Biochemist: The target is the receptor-binding domain of Xenopus laevis ephrin-B1: KNLEPVTWNSQNPRFISGKGLVLYPEIGDRLDIICPKGDSSQPYEYYKLYMVRRDQLEACSTVIDPNVLVTCNQPGKEYRFTIKFQEFSPNYMGLEFRRNQDYYITSTSNSTLQGLENREGGVCQTRSMKIIMKV

The starting binder is an antibody Fv, numbered sequentially along each chain: VH: QVQLVQSGAEVKKPGSSVKVSCKASGYISLVAKVEWVRQAPGQGLEWMGIILPLYGTPDYNQRFKGRVTITADESTSTAYMELSSLRSEDTAVYYCARHQSVGETVENLWGQGTLVTVSS VL: DIVMTQTPLSLSVTPGQPASISCRSSQSFLDSDGGYQLHWYLQKPGQSPQLLIYEVSNRYSGVPDRFSGSGSGTDFTLKISRVEAEDVGVYYCMQVRRRTATFGQGTKLEIK

The two are predicted to dock like this:
């Protein structure tokens, strides 16, 4: 099944203040995370997205273990990153997900190019741009 | 920044067991895979097994016939390999390796190796 | 079990000359994505192994472009376009299938 794609921008109302976005994927589901391209009315937003532990999500810190999932840094392009929720990956180095385990994605970037590499705070703190995936 | 640090060398008698640890410094990840590889003196690399994710689901080289057990403790970022019923041919350097391919990240790191000597 | 056979087992090369190492599997290990989990490692003297090439042809970060990998089916090749002194060591291929893996027996590269 394809879950509703998540557009990673500061205007996305699915990121609920104080909560983020909570998803309930099942094994076999797919999720697209989208870096939208910029246009004349909305400046492009720069982000590095990380898969993090719960304590990192709560502290909004990516200082340790830079598991970069995707980098949004190409203003003229839309980029789509697909997560497949599979318990067994045919790709040796691929992601595998356990049933009854939570997984977390956030960014500590602040939407600007200058703040792309921030490892603390950012939109995780200021905009609750967090994805909580309850598998 | 991330390093894999293995426990120190051990000398063991035949028939005993050894448990080698592999600790990731400054690293915590639910998706990283940890594998174990050994190398007898003057010999090639021999794959022993892997654990996915760190708490997870081990898979083993069947040549060890149930003598190997791989475990992990995510709270300490430490993986373990235990080899039982040791024989002289188990004398080897034992390596842990961590690897992942998550989005843009491709990472392959190896520990420094742990010499296990089995002698009477 | 899949057996990986490397040839040659030993290779002596004049600096600046090319080198080629072959790795053959006893059966196909094509994955469901249509690719091969075939990786190449180098173990320099006294060191832990290091990844050179992953998934047949992708160079790992920091690996010089004189290293290349190719192959399909049961036959895979690692090539070094111009061997340098720092390339000495033992080269291993490794296949992965269904979460288990097998190394080839290794190819020792020496400078002539």

How does it sit?

Structural biologist: It has no reliable placement on the target. All structures and outcomes here are computed, not measured, with changes in binding read from how a structure prediction model scores each mutant's interface.

Biochemist: What happens with heavy-chain E35->I in CDR-H1 and light-chain R99->V in CDR-L3?

Structural biologist: Predicted affinity decreases, so the parent sequence stays. Both changes trade a charge for a branched hydrocarbon, but neither antibody docks clearly enough to say why that matters.

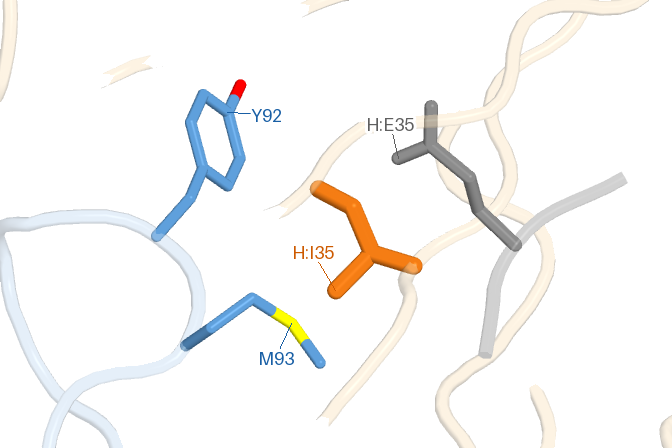
Heavy-chain E35->I, with the old side chain gray, the new one orange, and target Y92 and M93 blue. Here and below, any dashes link polar atoms that lie close in one sampled model; the discussion ignores those that don't recur across predictions.

Biochemist: And heavy-chain I28->R in CDR-H1 with T105->R in CDR-H3?

Structural biologist: The score is about level, and neither is kept. The added positive charges leave the docking unresolved.

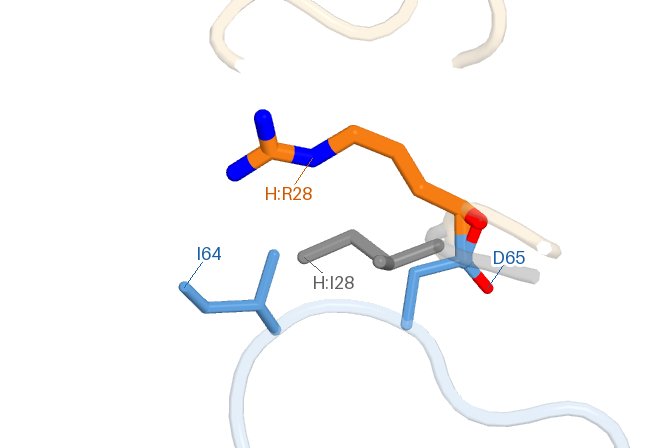
Heavy-chain I28->R near target I64 and D65, with the old binder overlaid on the new pose.

Biochemist: What about heavy-chain V102->I in CDR-H3 with light-chain R98->G in CDR-L3?

Structural biologist: The predicted effect is neutral, so the parent sequence stands. Enlarging one side chain and removing the other still gives no dependable interface.

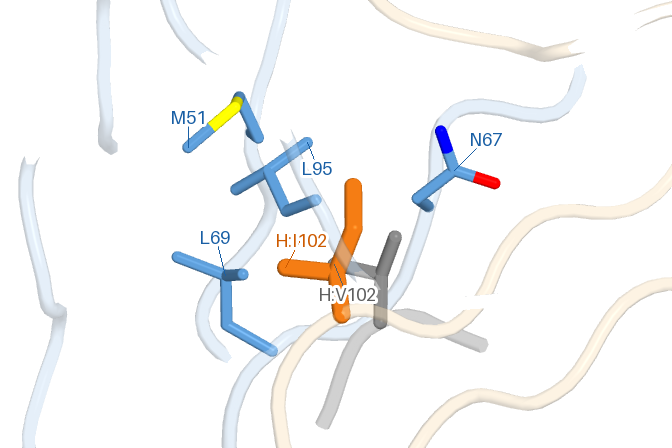
Heavy-chain V102->I with target M51, N67, L69 and L95.

Biochemist: And light-chain R99->H alone?

Structural biologist: It is expected to hurt and is dropped. Histidine is shorter and mostly uncharged, but there are no trustworthy contacts to explain the result.

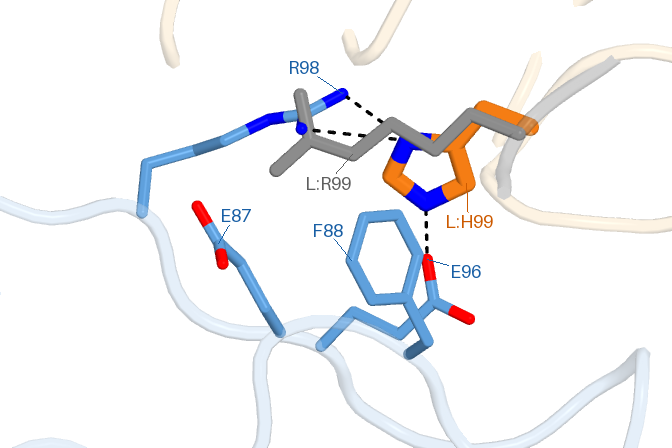
Light-chain R99->H near target F88 and E96, with the old binder overlaid on the new pose.

Biochemist: What does heavy-chain H99->G do in CDR-H3?

Structural biologist: Predicted affinity increases, and this becomes the parent sequence. The antibody now takes a definite position. The glycine only grazes target M93, so I infer that removing the ring makes room or lets the loop bend differently.

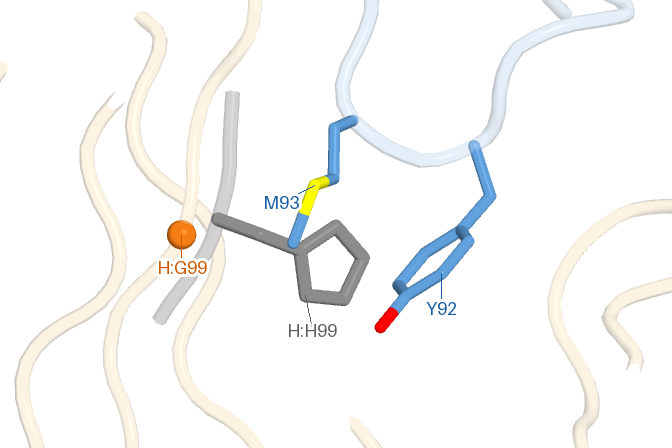
Heavy-chain H99->G with target Y92 and M93.

Biochemist: And next door, heavy-chain Q100->M?

Structural biologist: That mutant is inferior by the score and is set aside. The glutamine hydrogen-bonds to target N67. Methionine lacks its amide, which may be why the placement becomes uncertain.

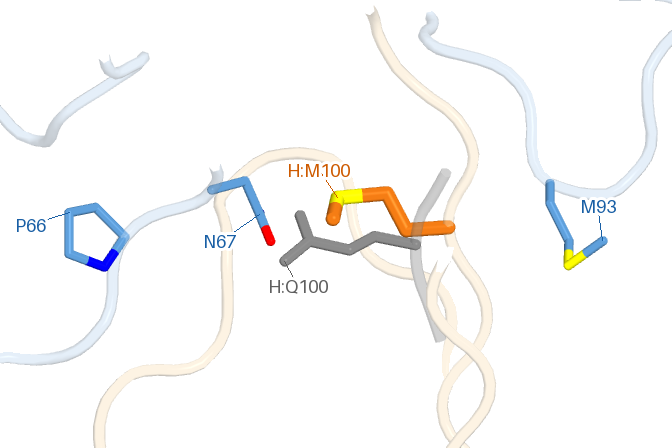
Heavy-chain Q100->M with target P66, N67 and M93.

Biochemist: How about heavy-chain R98->N in CDR-H3 with light-chain D31->T in CDR-L1?

Structural biologist: Predicted affinity decreases sharply, and both are discarded. In the parent sequence, the arginine forms a salt bridge with target D65, and the aspartate rests against target P90. The mutant has no clear docking. Losing the charge pair is a plausible cause, but either change could contribute.

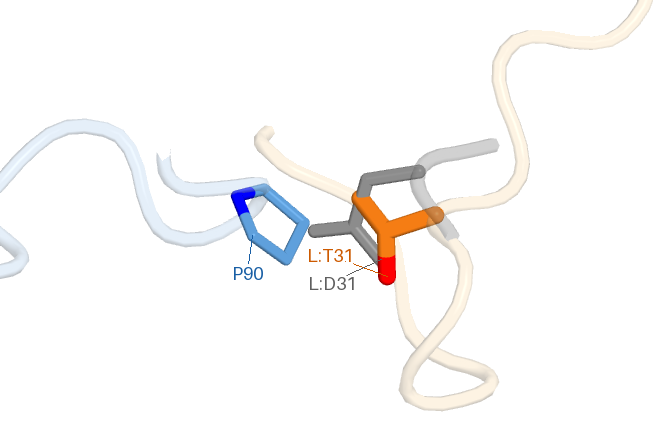
Light-chain D31->T with target P90.

Biochemist: What of heavy-chain S101->G in CDR-H3?

Structural biologist: The predicted effect is negative, so serine stays. It hydrogen-bonds to target N91 and lies against target M93, with a hydrogen bond between their backbones. Glycine removes the hydroxyl and may loosen the loop, which could explain why the pose is no longer reliable.

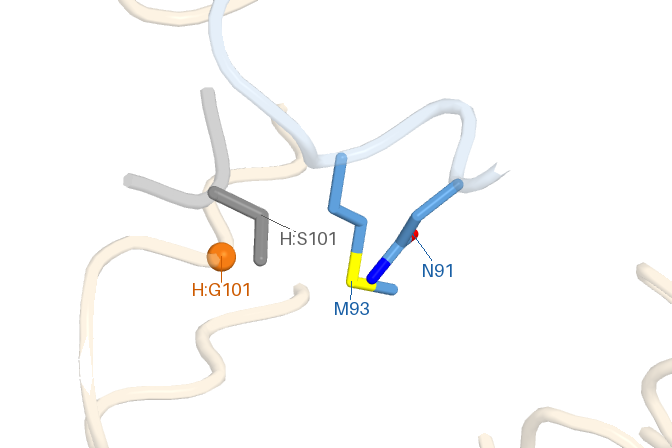
Heavy-chain S101->G with target N91 and M93.

Biochemist: And light-chain V96->A in CDR-L3?

Structural biologist: Predicted affinity is about unchanged, and valine is retained. Valine touches target Y92, whereas alanine meets target P90 in a shifted pose. Heavy-chain K33 and E35 lose hydrogen bonds to target Y92, while heavy-chain Y27 and I28 pick up contacts with target N67. The gains may offset the losses.

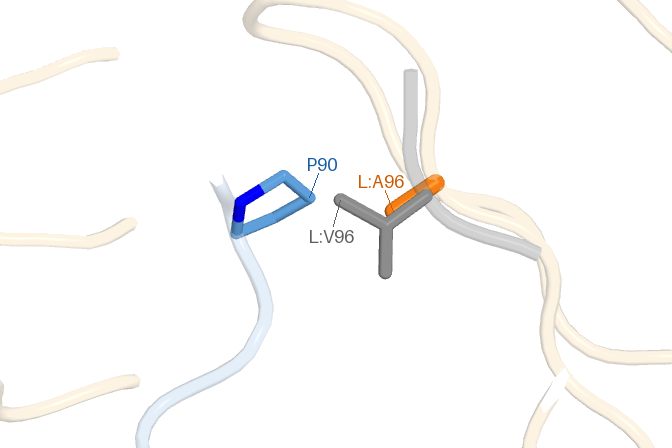
Light-chain V96->A near target P90, with the old binder overlaid on the new pose.

Biochemist: What follows from heavy-chain I28->D and K33->L, both in CDR-H1?

Structural biologist: The mutant is far inferior by the score and goes no further. The backbone of I28 hydrogen-bonds to target R53. K33 forms a salt bridge with target E96 and hydrogen-bonds to the target backbone at Y92 and G94. Leucine's side chain can do neither, which may explain the loss of a defined pose, though the aspartate could also matter.

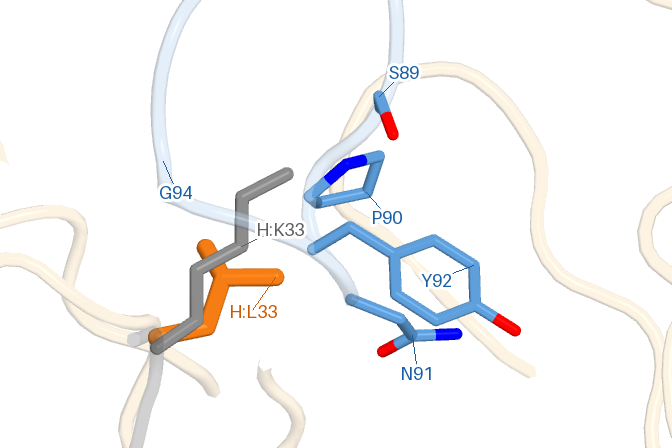
Heavy-chain K33->L near target Y92 and G94, with the old binder overlaid on the new pose.

Biochemist: And heavy-chain Y55->F in CDR-H2, together with Q100->M?

Structural biologist: The predicted effect is probably negative, so the parent sequence stays. Phenylalanine still lies against target R98, Q101 and Y103 but loses the hydrogen bond to Y103. Methionine touches target N67 without glutamine's hydrogen bond. Either loss might carry a cost.

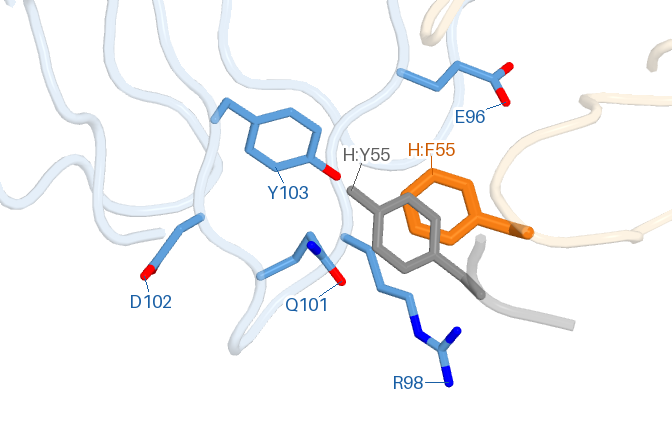
Heavy-chain Y55->F with target R98, Q101 and Y103.

Biochemist: What if heavy-chain Y55->F comes with the adjacent L54->Y?

Structural biologist: That pair is expected to help, and both are carried forward. Leucine has no consistent partner, whereas the new tyrosine reaches target R53. F55 keeps the ring's packing, and heavy-chain Y27 gains contact with target P66. An aromatic ring against arginine may outweigh the lost hydrogen bond, though L54->Y is not tested alone.

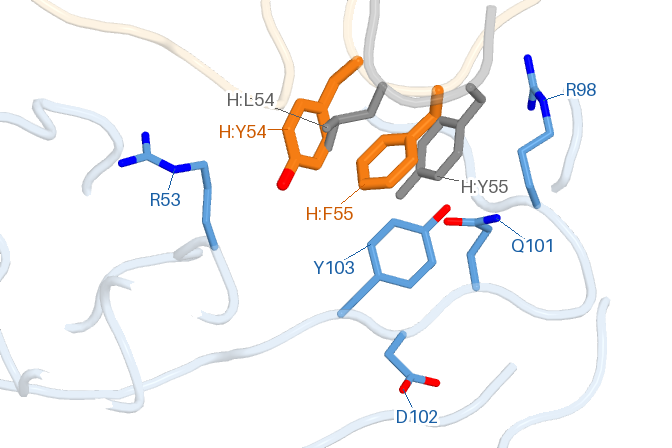
Heavy-chain Y55->F and L54->Y with target R53, R98, Q101 and Y103.

Biochemist: How do heavy-chain V31->F in CDR-H1 and L52->N in CDR-H2 fare?

Structural biologist: This mutant is superior by the score and becomes the parent sequence. Valine touches only target L95, while phenylalanine also reaches M51 and Y103, plausibly covering that hydrophobic patch more fully. Heavy-chain E104 and T105 gain contacts with target V68. Neither residue at heavy-chain position 52 steadily touches the target, but an indirect effect is possible.

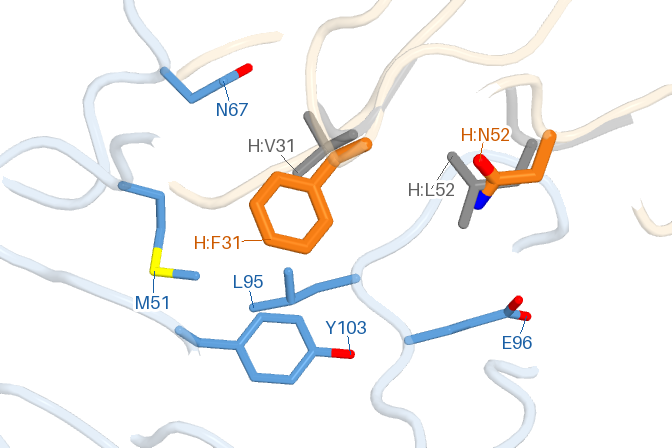
Heavy-chain V31->F and L52->N with target M51, L95 and Y103.

Biochemist: And heavy-chain F55->Y with V102->I?

Structural biologist: Predicted affinity increases, and both are kept. The restored tyrosine hydrogen-bonds to target Y103 and the backbone of target E96. Isoleucine keeps valine's contact with target L95 and adds N67 and L69. The credit cannot be divided. V102->I also appears in an earlier neutral pair, so any benefit may depend on the surrounding sequence.

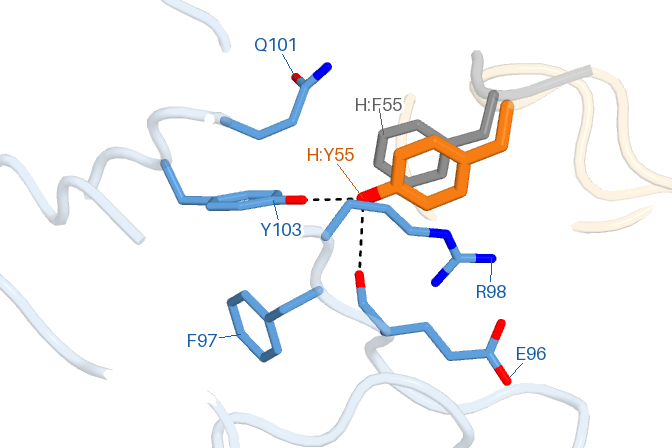
Heavy-chain F55->Y with target E96, R98 and Y103.

Biochemist: Which design is best overall?

Structural biologist: The one just described: VH: QVQLVQSGAEVKKPGSSVKVSCKASGYISLFAKVEWVRQAPGQGLEWMGIINPYYGTPDYNQRFKGRVTITADESTSTAYMELSSLRSEDTAVYYCARGQSIGETVENLWGQGTLVTVSS VL: DIVMTQTPLSLSVTPGQPASISCRSSQSFLDSDGGYQLHWYLQKPGQSPQLLIYEVSNRYSGVPDRFSGSGSGTDFTLKISRVEAEDVGVYYCMQVRRRTATFGQGTKLEIK

It carries heavy-chain V31->F, L52->N, L54->Y, H99->G and V102->I. It is far superior to the start by the score, and its interface is predicted with moderate confidence.

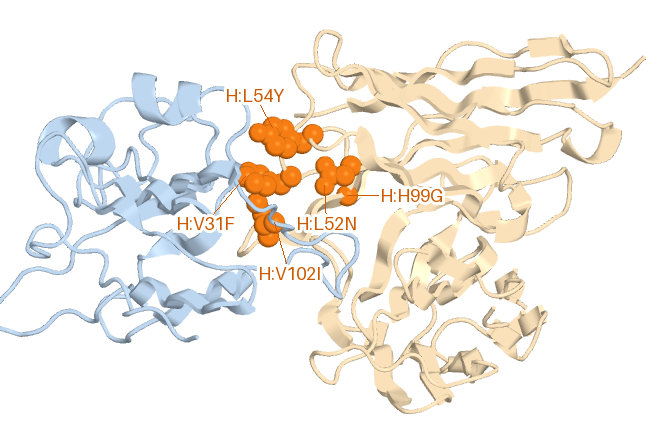
The final complex, with the target pale blue, the binder pale orange, and side chains that differ from the start as orange spheres.

Biochemist: So what does this target want from a binder?

Structural biologist: The predictions favor a polar grip on the target loop from P90 to E96, using heavy-chain K33's positive charge, E35's carboxylate and S101's hydroxyl, with a tiny glycine at heavy-chain position 99. Around target L95 they favor bulky hydrophobic residues, heavy-chain F31 and I102. Heavy-chain Y54 and Y55 offer rings that can also hydrogen-bond, to target Q101 and Y103 in the final design.

Heavy-chain Q100 supplies an amide for target N67, and heavy-chain E104 and T105 pair with the target backbone around V68. Light-chain D33 and R99 add salt bridges to target K84 and E96, respectively.

The predictions argue against stripping the polar groups from heavy-chain Q100 and S101, or the charge from light-chain R99. The largest predicted losses come with paired changes that remove heavy-chain K33 or R98, so both are best left positively charged.